Mutating a minibinder against a Bacillota mRNA interferase

The target was an mRNA interferase from Bacillota: MKSKGEEYMIFHVERGEIYLANLDPVVGSEQGGVRPVLILQNNVGNFYSDTTIIASMTSLLRHKKQIPTHFVVLARDELIRDSIVLLEQIRTISKLRLIKKIGQLSIEEMNALNKCLFVSMGINMP

The starting binder was: MSEEEKEQQKRAAEFFDLLYDAIENAKSSSQKEKLLDLHDEVMENGKTPTPEDIEELKKIANE

A model of the two together, with the target as the first chain:
Amino acid sequence: MKSKGEEYMIFHVERGEIYLANLDPVVGSEQGGVRPVLILQNNVGNFYSDTTIIASMTSLLRHKKQIPTHFVVLARDELIRDSIVLLEQIRTISKLRLIKKIGQLSIEEMNALNKCLFVSMGINMP
Amino acid sequence: MSEEEKEQQKRAAEFFDLLYDAIENAKSSSQKEKLLDLHDEVMENGKTPTPEDIEELKKIANE
């Protein structure tokens, strides 16, 4: 895939993993800088694509207002602050933006998060 | 990715590897508090770590 002569930070990612990612440059009100992101893309896509789909995360310490598309993730591993996944802030990004895996959600947590994702995407599921 | 973007990516990886190691190995509550403050400053303000941020980190870690 990539040449041996170059050192690349290309990760094998799976849905539910939390990474630090560099989201700069941005335009307007987009969330930028180095931030935690949750991998949302299905694992077939994660295996074959140079891109993945993420939702941005922010800490609860900064978050004044919660809306139905926000999902709380308690601190774990290298995610040292209780955080919120912002399911209204979904992006496709290059895997080259990924810096470091810092945590992961459980299957149960991802199942609960899917309900918020359906709200964000306008999907009415029974 | 430009050469500048590659350099920024390497610096960010170095910064956070050093930071998490320093937090884990902090020798005092004062040192740990300074390291957590640095973490929050970088993470909450949406900045990309600079060479100056790495030097500050190393200074705190060696206190």

Every structure here, and every gain, loss or lack of change in binding, was computed rather than measured.

1. The variant A12V/F16I/L36W had greatly diminished predicted binding compared with the starting binder, which remained the template for further mutation. In the binder's first helix, Ala12 had rested against target Ile99, and Phe16 against target Leu20 and Val34. The variant could not be placed reliably on the target; its beta-branched side chains may have suited this helical face poorly.

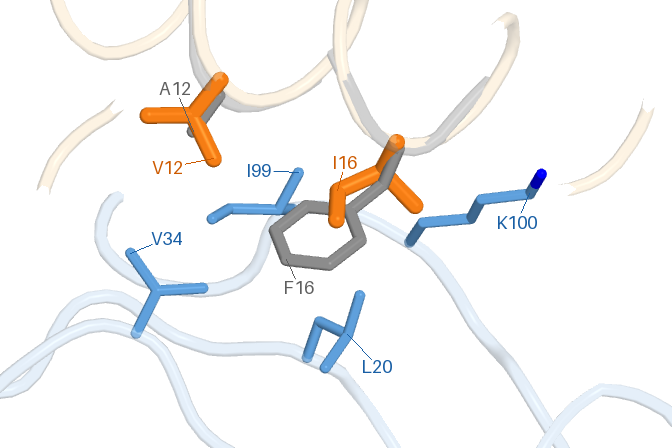
A12V and F16I near target Leu20, Val34 and Ile99, with old side chains gray, new ones orange and target residues blue. Each close-up shows one of several predicted models, with close polar atoms joined by dashes; the text follows the consensus of the predictions, so the two can differ.

2. After A12G/D17N/P49F, the binder was predicted to hold the target more loosely than the template did. Gly12 only grazed target Ile99, and Asn17 replaced a salt bridge to target Lys100 with a hydrogen bond. Phe49 gained packing against target Val34, apparently too little to compensate.

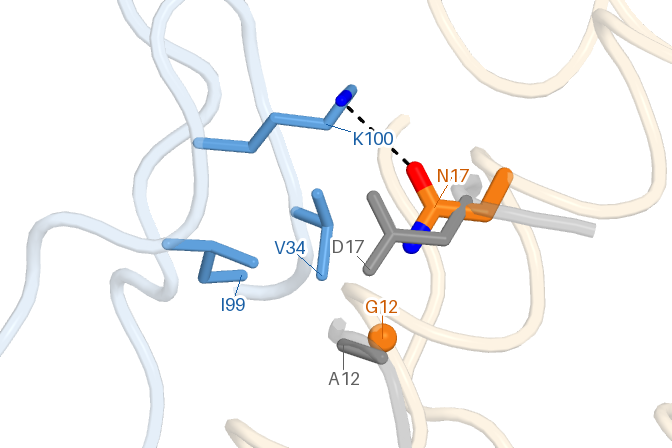
D17N and A12G beside target Val34, Ile99 and Lys100.

3. With H39L/M43E/E44D, computed affinity fell far below the template's. In the binder's second helix, His39 had contacted target Ile80, Met43 had covered target Leu20 and Pro36, and Glu44 had paired with target Arg62. No dependable complex emerged, perhaps because a charge now faced a nonpolar patch and the shorter aspartate had less reach.

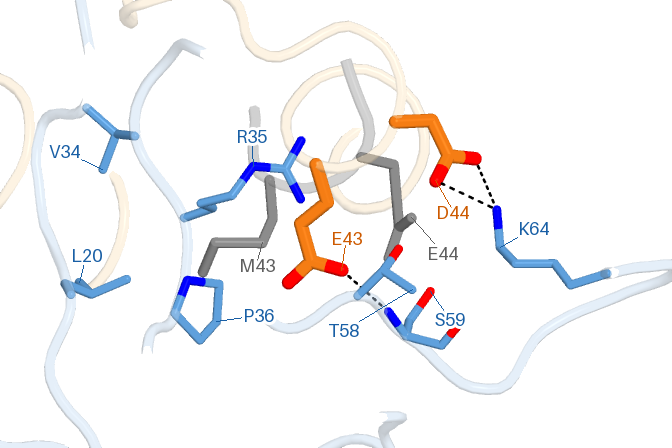
M43E and E44D with target Leu20, Pro36 and Ser59.

4. M1L/Y20V was expected to make the binder neither tighter nor looser, and was not carried forward. Leu1 kept methionine's contact with target Leu96. Binder Tyr20 had spanned target Leu20, Glu78, Lys100 and Ile102, whereas valine met only target Ile80. Binder Phe16 picked up target Glu78 and Ile102, possibly making up the difference.

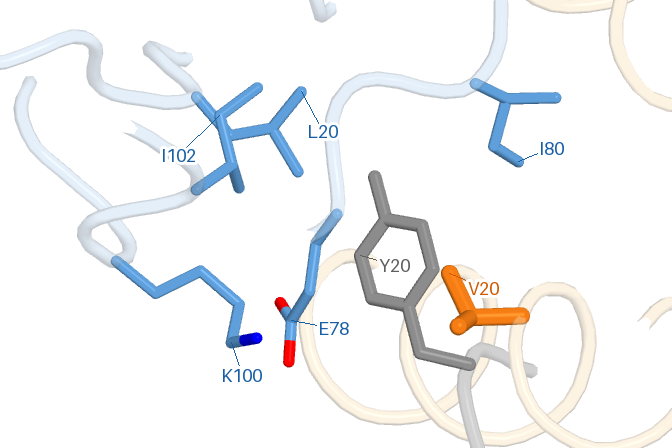
Y20V among target Leu20, Glu78, Ile80, Lys100 and Ile102.

5. The bottom line on A13S/F16Y/L36G was poorer predicted binding. Tyr16 hydrogen-bonded to the backbone of target Glu78 and Ile80 but left target Val34, while binder Gln9 lost its bonds to target Arg97 and Leu98. Ser13 and Gly36 made only glancing contact, and glycine may have destabilized the second helix.

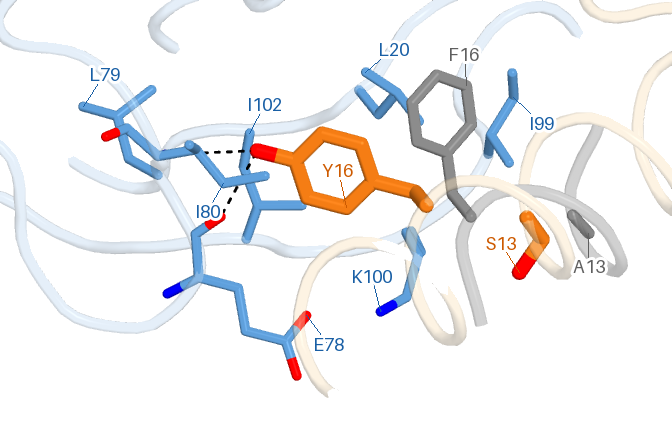
F16Y and A13S near target Leu20, Glu78, Ile80 and Ile99.

6. The variant F16K/Y20I/P49Y showed sharply diminished binding in the prediction and had no trustworthy placement. It removed both binder rings that had lain against target Leu20. Burying a lysine on that nonpolar surface would probably be costly, though its effect was not isolated.

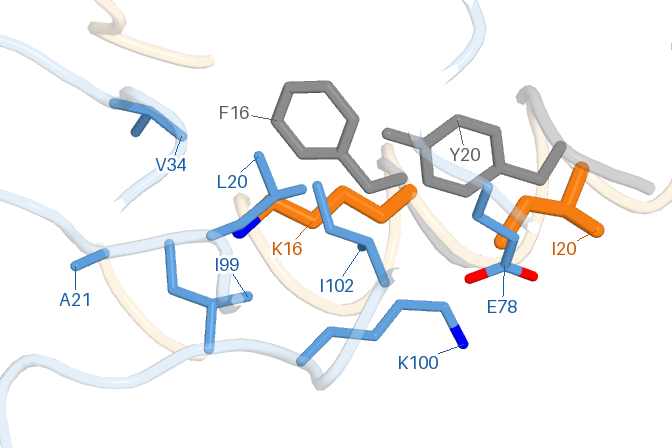
Y20I and F16K laid onto the template's pose, near target Leu20, Val34 and Ile102.

7. After E5K/Q9I/L36I, the modelled grip was looser than the template's. Binder Gln9 had hydrogen-bonded to the backbone of target Leu96, Arg97 and Leu98. Isoleucine's side chain could not do so and scarcely reached the surface, which may have outweighed the new packing of Ile36 against target Ile80. Lys5 merely brushed the target.

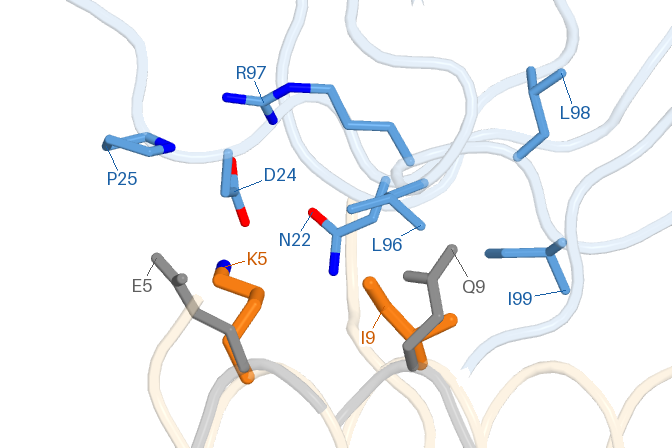
Q9I and E5K with target Asn22, Leu96, Arg97 and Leu98.

8. For H39F/G46T, predicted affinity dropped steeply from the template's, and no reliable complex formed. Binder His39 had leaned on target Ile80, while Gly46 had skirted the target's Gly32 to Val34 stretch. Threonine may have crowded that approach or disfavored a loop shape open to glycine.

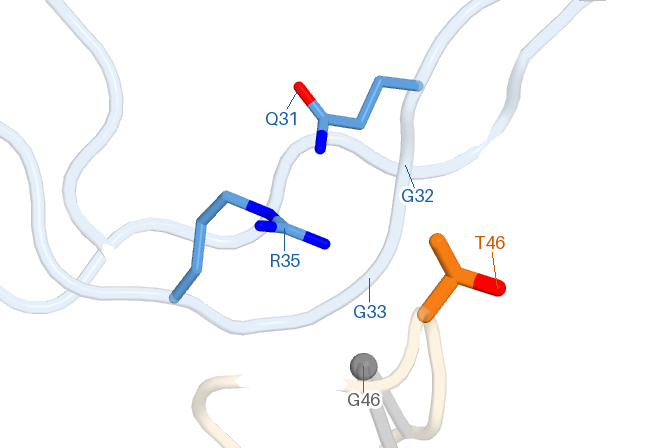
G46T beside target Gln31, Gly32, Gly33 and Arg35.

9. Q8E/A12E/F16M was predicted to make a much looser binder, whose position on the target was uncertain. Binder Gln8 had made no lasting contact. The likelier culprits were the charge at position 12, facing nonpolar target Ile99, and the missing ring at position 16.

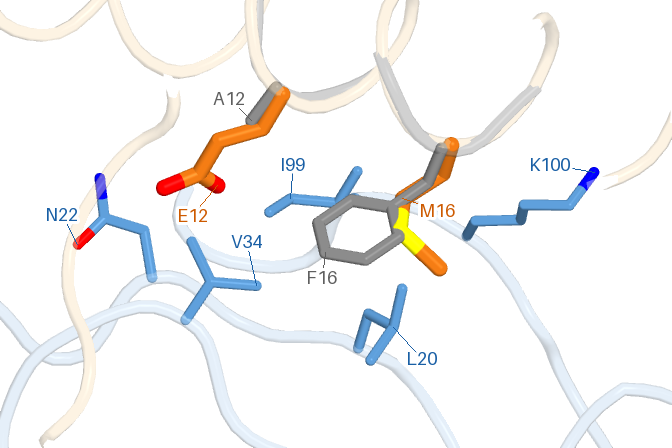
A12E and F16M laid onto the template's pose, near target Leu20, Val34 and Ile99.

10. On balance, E5A/D17K/Y20L left computed binding unaffected, and the template stayed. Lys17 gave up the salt bridge to target Lys100, suggesting that this pairing was dispensable. Leu20 in the binder kept nonpolar bulk against target Glu78 and Ile80, and position 5 remained out of contact.

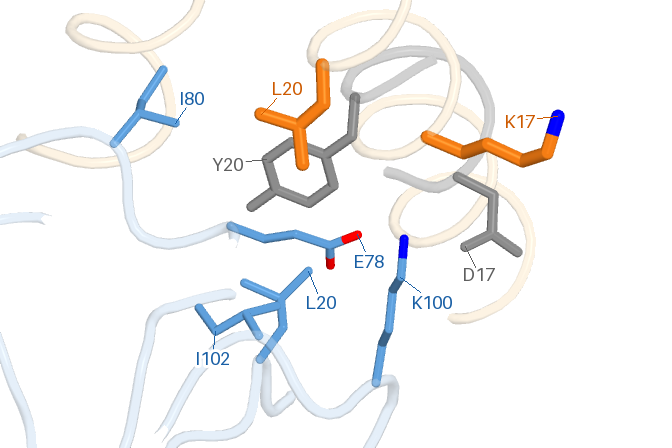
Y20L and D17K with target Glu78, Ile80 and Lys100.

11. The variant M1K/A12I/E44R had diminished predicted binding. Ile12 touched more of the target than alanine had, but Lys1 let go of target Leu96. Arg44 still lay against target Arg62, replacing a salt bridge with a probably unfavorable meeting of positive charges.

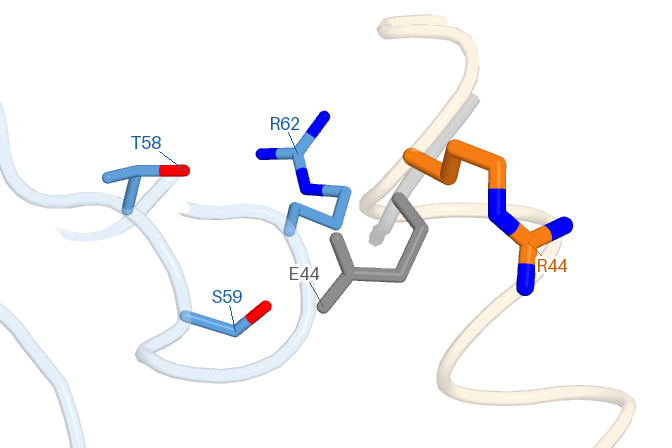
E44R next to target Thr58, Ser59 and Arg62.

12. After Q9R/E44P, the binder was expected to hold on far more loosely than the template, and no credible arrangement was found. Arginine put a positive charge where binder Gln9 had met target Arg97. Proline removed the partner of target Arg62 and may also have distorted the binder's second helix.

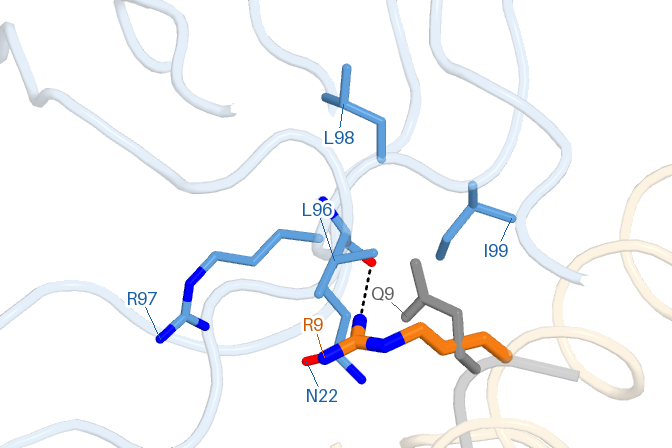
Q9R near target Asn22, Leu96, Arg97 and Ile99.

13. With Q9M/Y20F, predicted affinity improved, and this variant became the template. Met9 exchanged glutamine's hydrogen bonds for packing against target Asn22, Arg97 and Ile99; its long, flexible chain may have settled where isoleucine could not. Phe20 kept all of tyrosine's partners and added target Ile80. Either mutation, or both, could have supplied the gain.

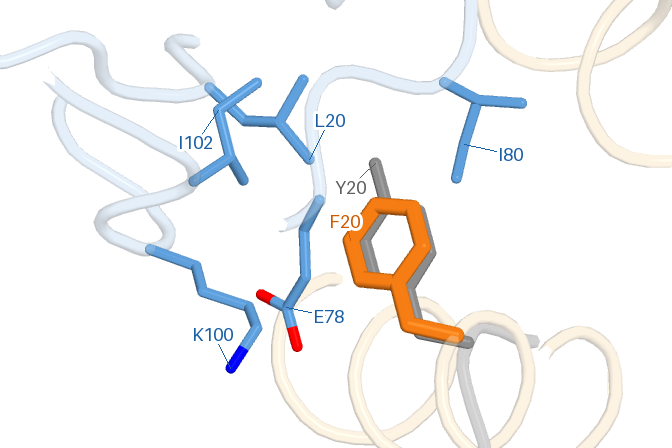
Y20F among target Leu20, Glu78, Ile80, Lys100 and Ile102.

14. D17N/F20K/L36V was computed to make a far looser binder than the new template. Lys20 retained target Glu78 but lost target Leu20, Ile80, Lys100 and Ile102, suggesting that nonpolar coverage mattered more here than an opposite charge. Asn17 again traded the salt bridge for a hydrogen bond, and Val36 stayed peripheral.

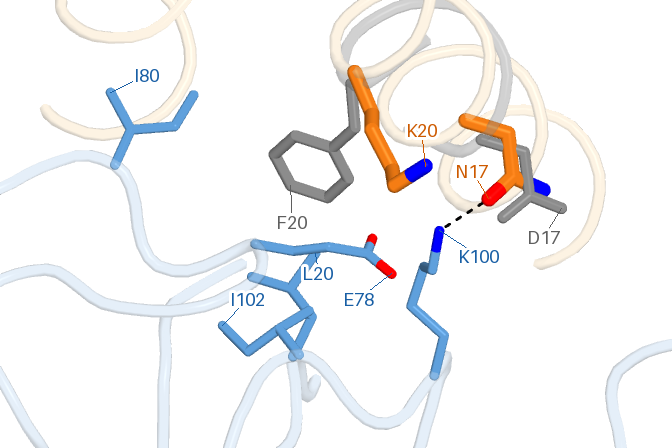
F20K and D17N with target Leu20, Glu78, Ile80 and Lys100.

15. The upshot of K6R/D17Q/T48V was improved predicted binding, and all three mutations entered the template. Gln17 still packed against target Lys100, with a hydrogen bond in place of the salt bridge. Arg6 had no consistent contact, and Val48, like threonine, only skimmed target Asn22 and Val34. These contacts did not clearly explain the gain.

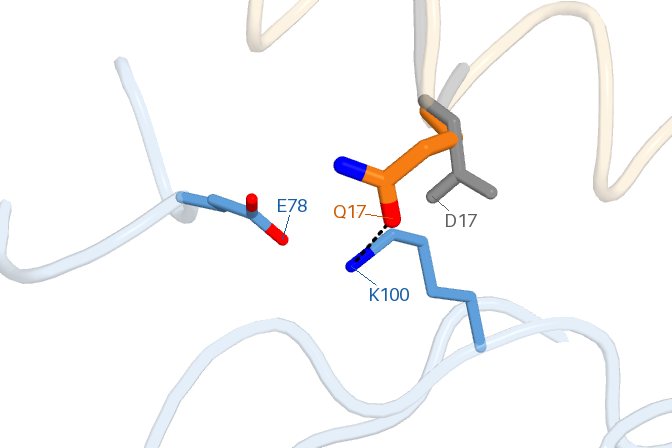
D17Q beside target Glu78 and Lys100.

16. The variant Q8D/D53N/A61I showed enhanced binding in the prediction and became the template. None of these positions steadily touched the target before or after, and binder Glu44 lost its packing against target Arg62 while keeping the salt bridge. The interface offered no explanation, although an effect on the binder's own fold was possible.

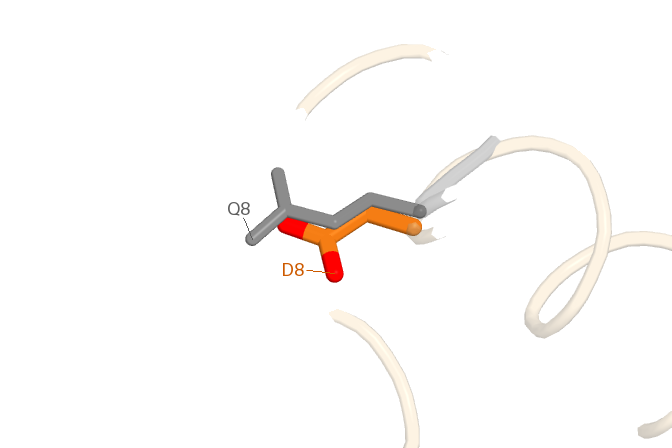
Q8D, with no target residue close enough to be drawn.

The best design overall carried K6R, Q8D, Q9M, D17Q, Y20F, T48V, D53N and A61I. It was predicted to bind far better than the starting binder, through a confidently modelled interface: MSEEEREDMKRAAEFFQLLFDAIENAKSSSQKEKLLDLHDEVMENGKVPTPENIEELKKIINE

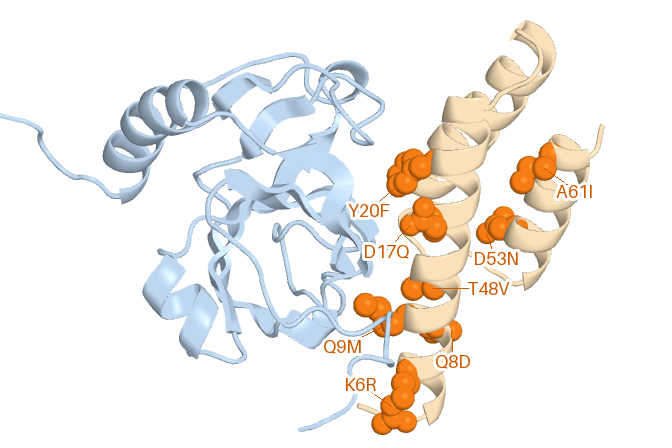
The final complex, with the target pale blue, the binder pale orange and side chains that differ from the start as orange spheres.

The predictions favored nonpolar coverage of target Leu20, Val34, Pro36, Ile80 and Ile102, supplied mainly by binder Phe16, Phe20 and Met43, with His39 also against target Ile80. Beside target Ile99, they favored a flexible methionine at binder position 9 and a small alanine at 12. Binder Asp40 and Glu44 provided acidic partners for target Arg81 and Arg62, whereas neutral Gln17 sufficed for target Lys100. In the final model, binder Gly46 also made a backbone hydrogen bond with target Val34, and binder Arg6 rested on target Tyr8.

The predictions disfavored variants with a charge at binder position 12, 16, 20 or 43, although position 20 could tolerate valine or leucine. Every variant that replaced binder Ala12, Phe16, Leu36, His39, Glu44 or Gly46 also fared worse. Because mutations always came in groups, these were grounds for caution rather than proof against any single change.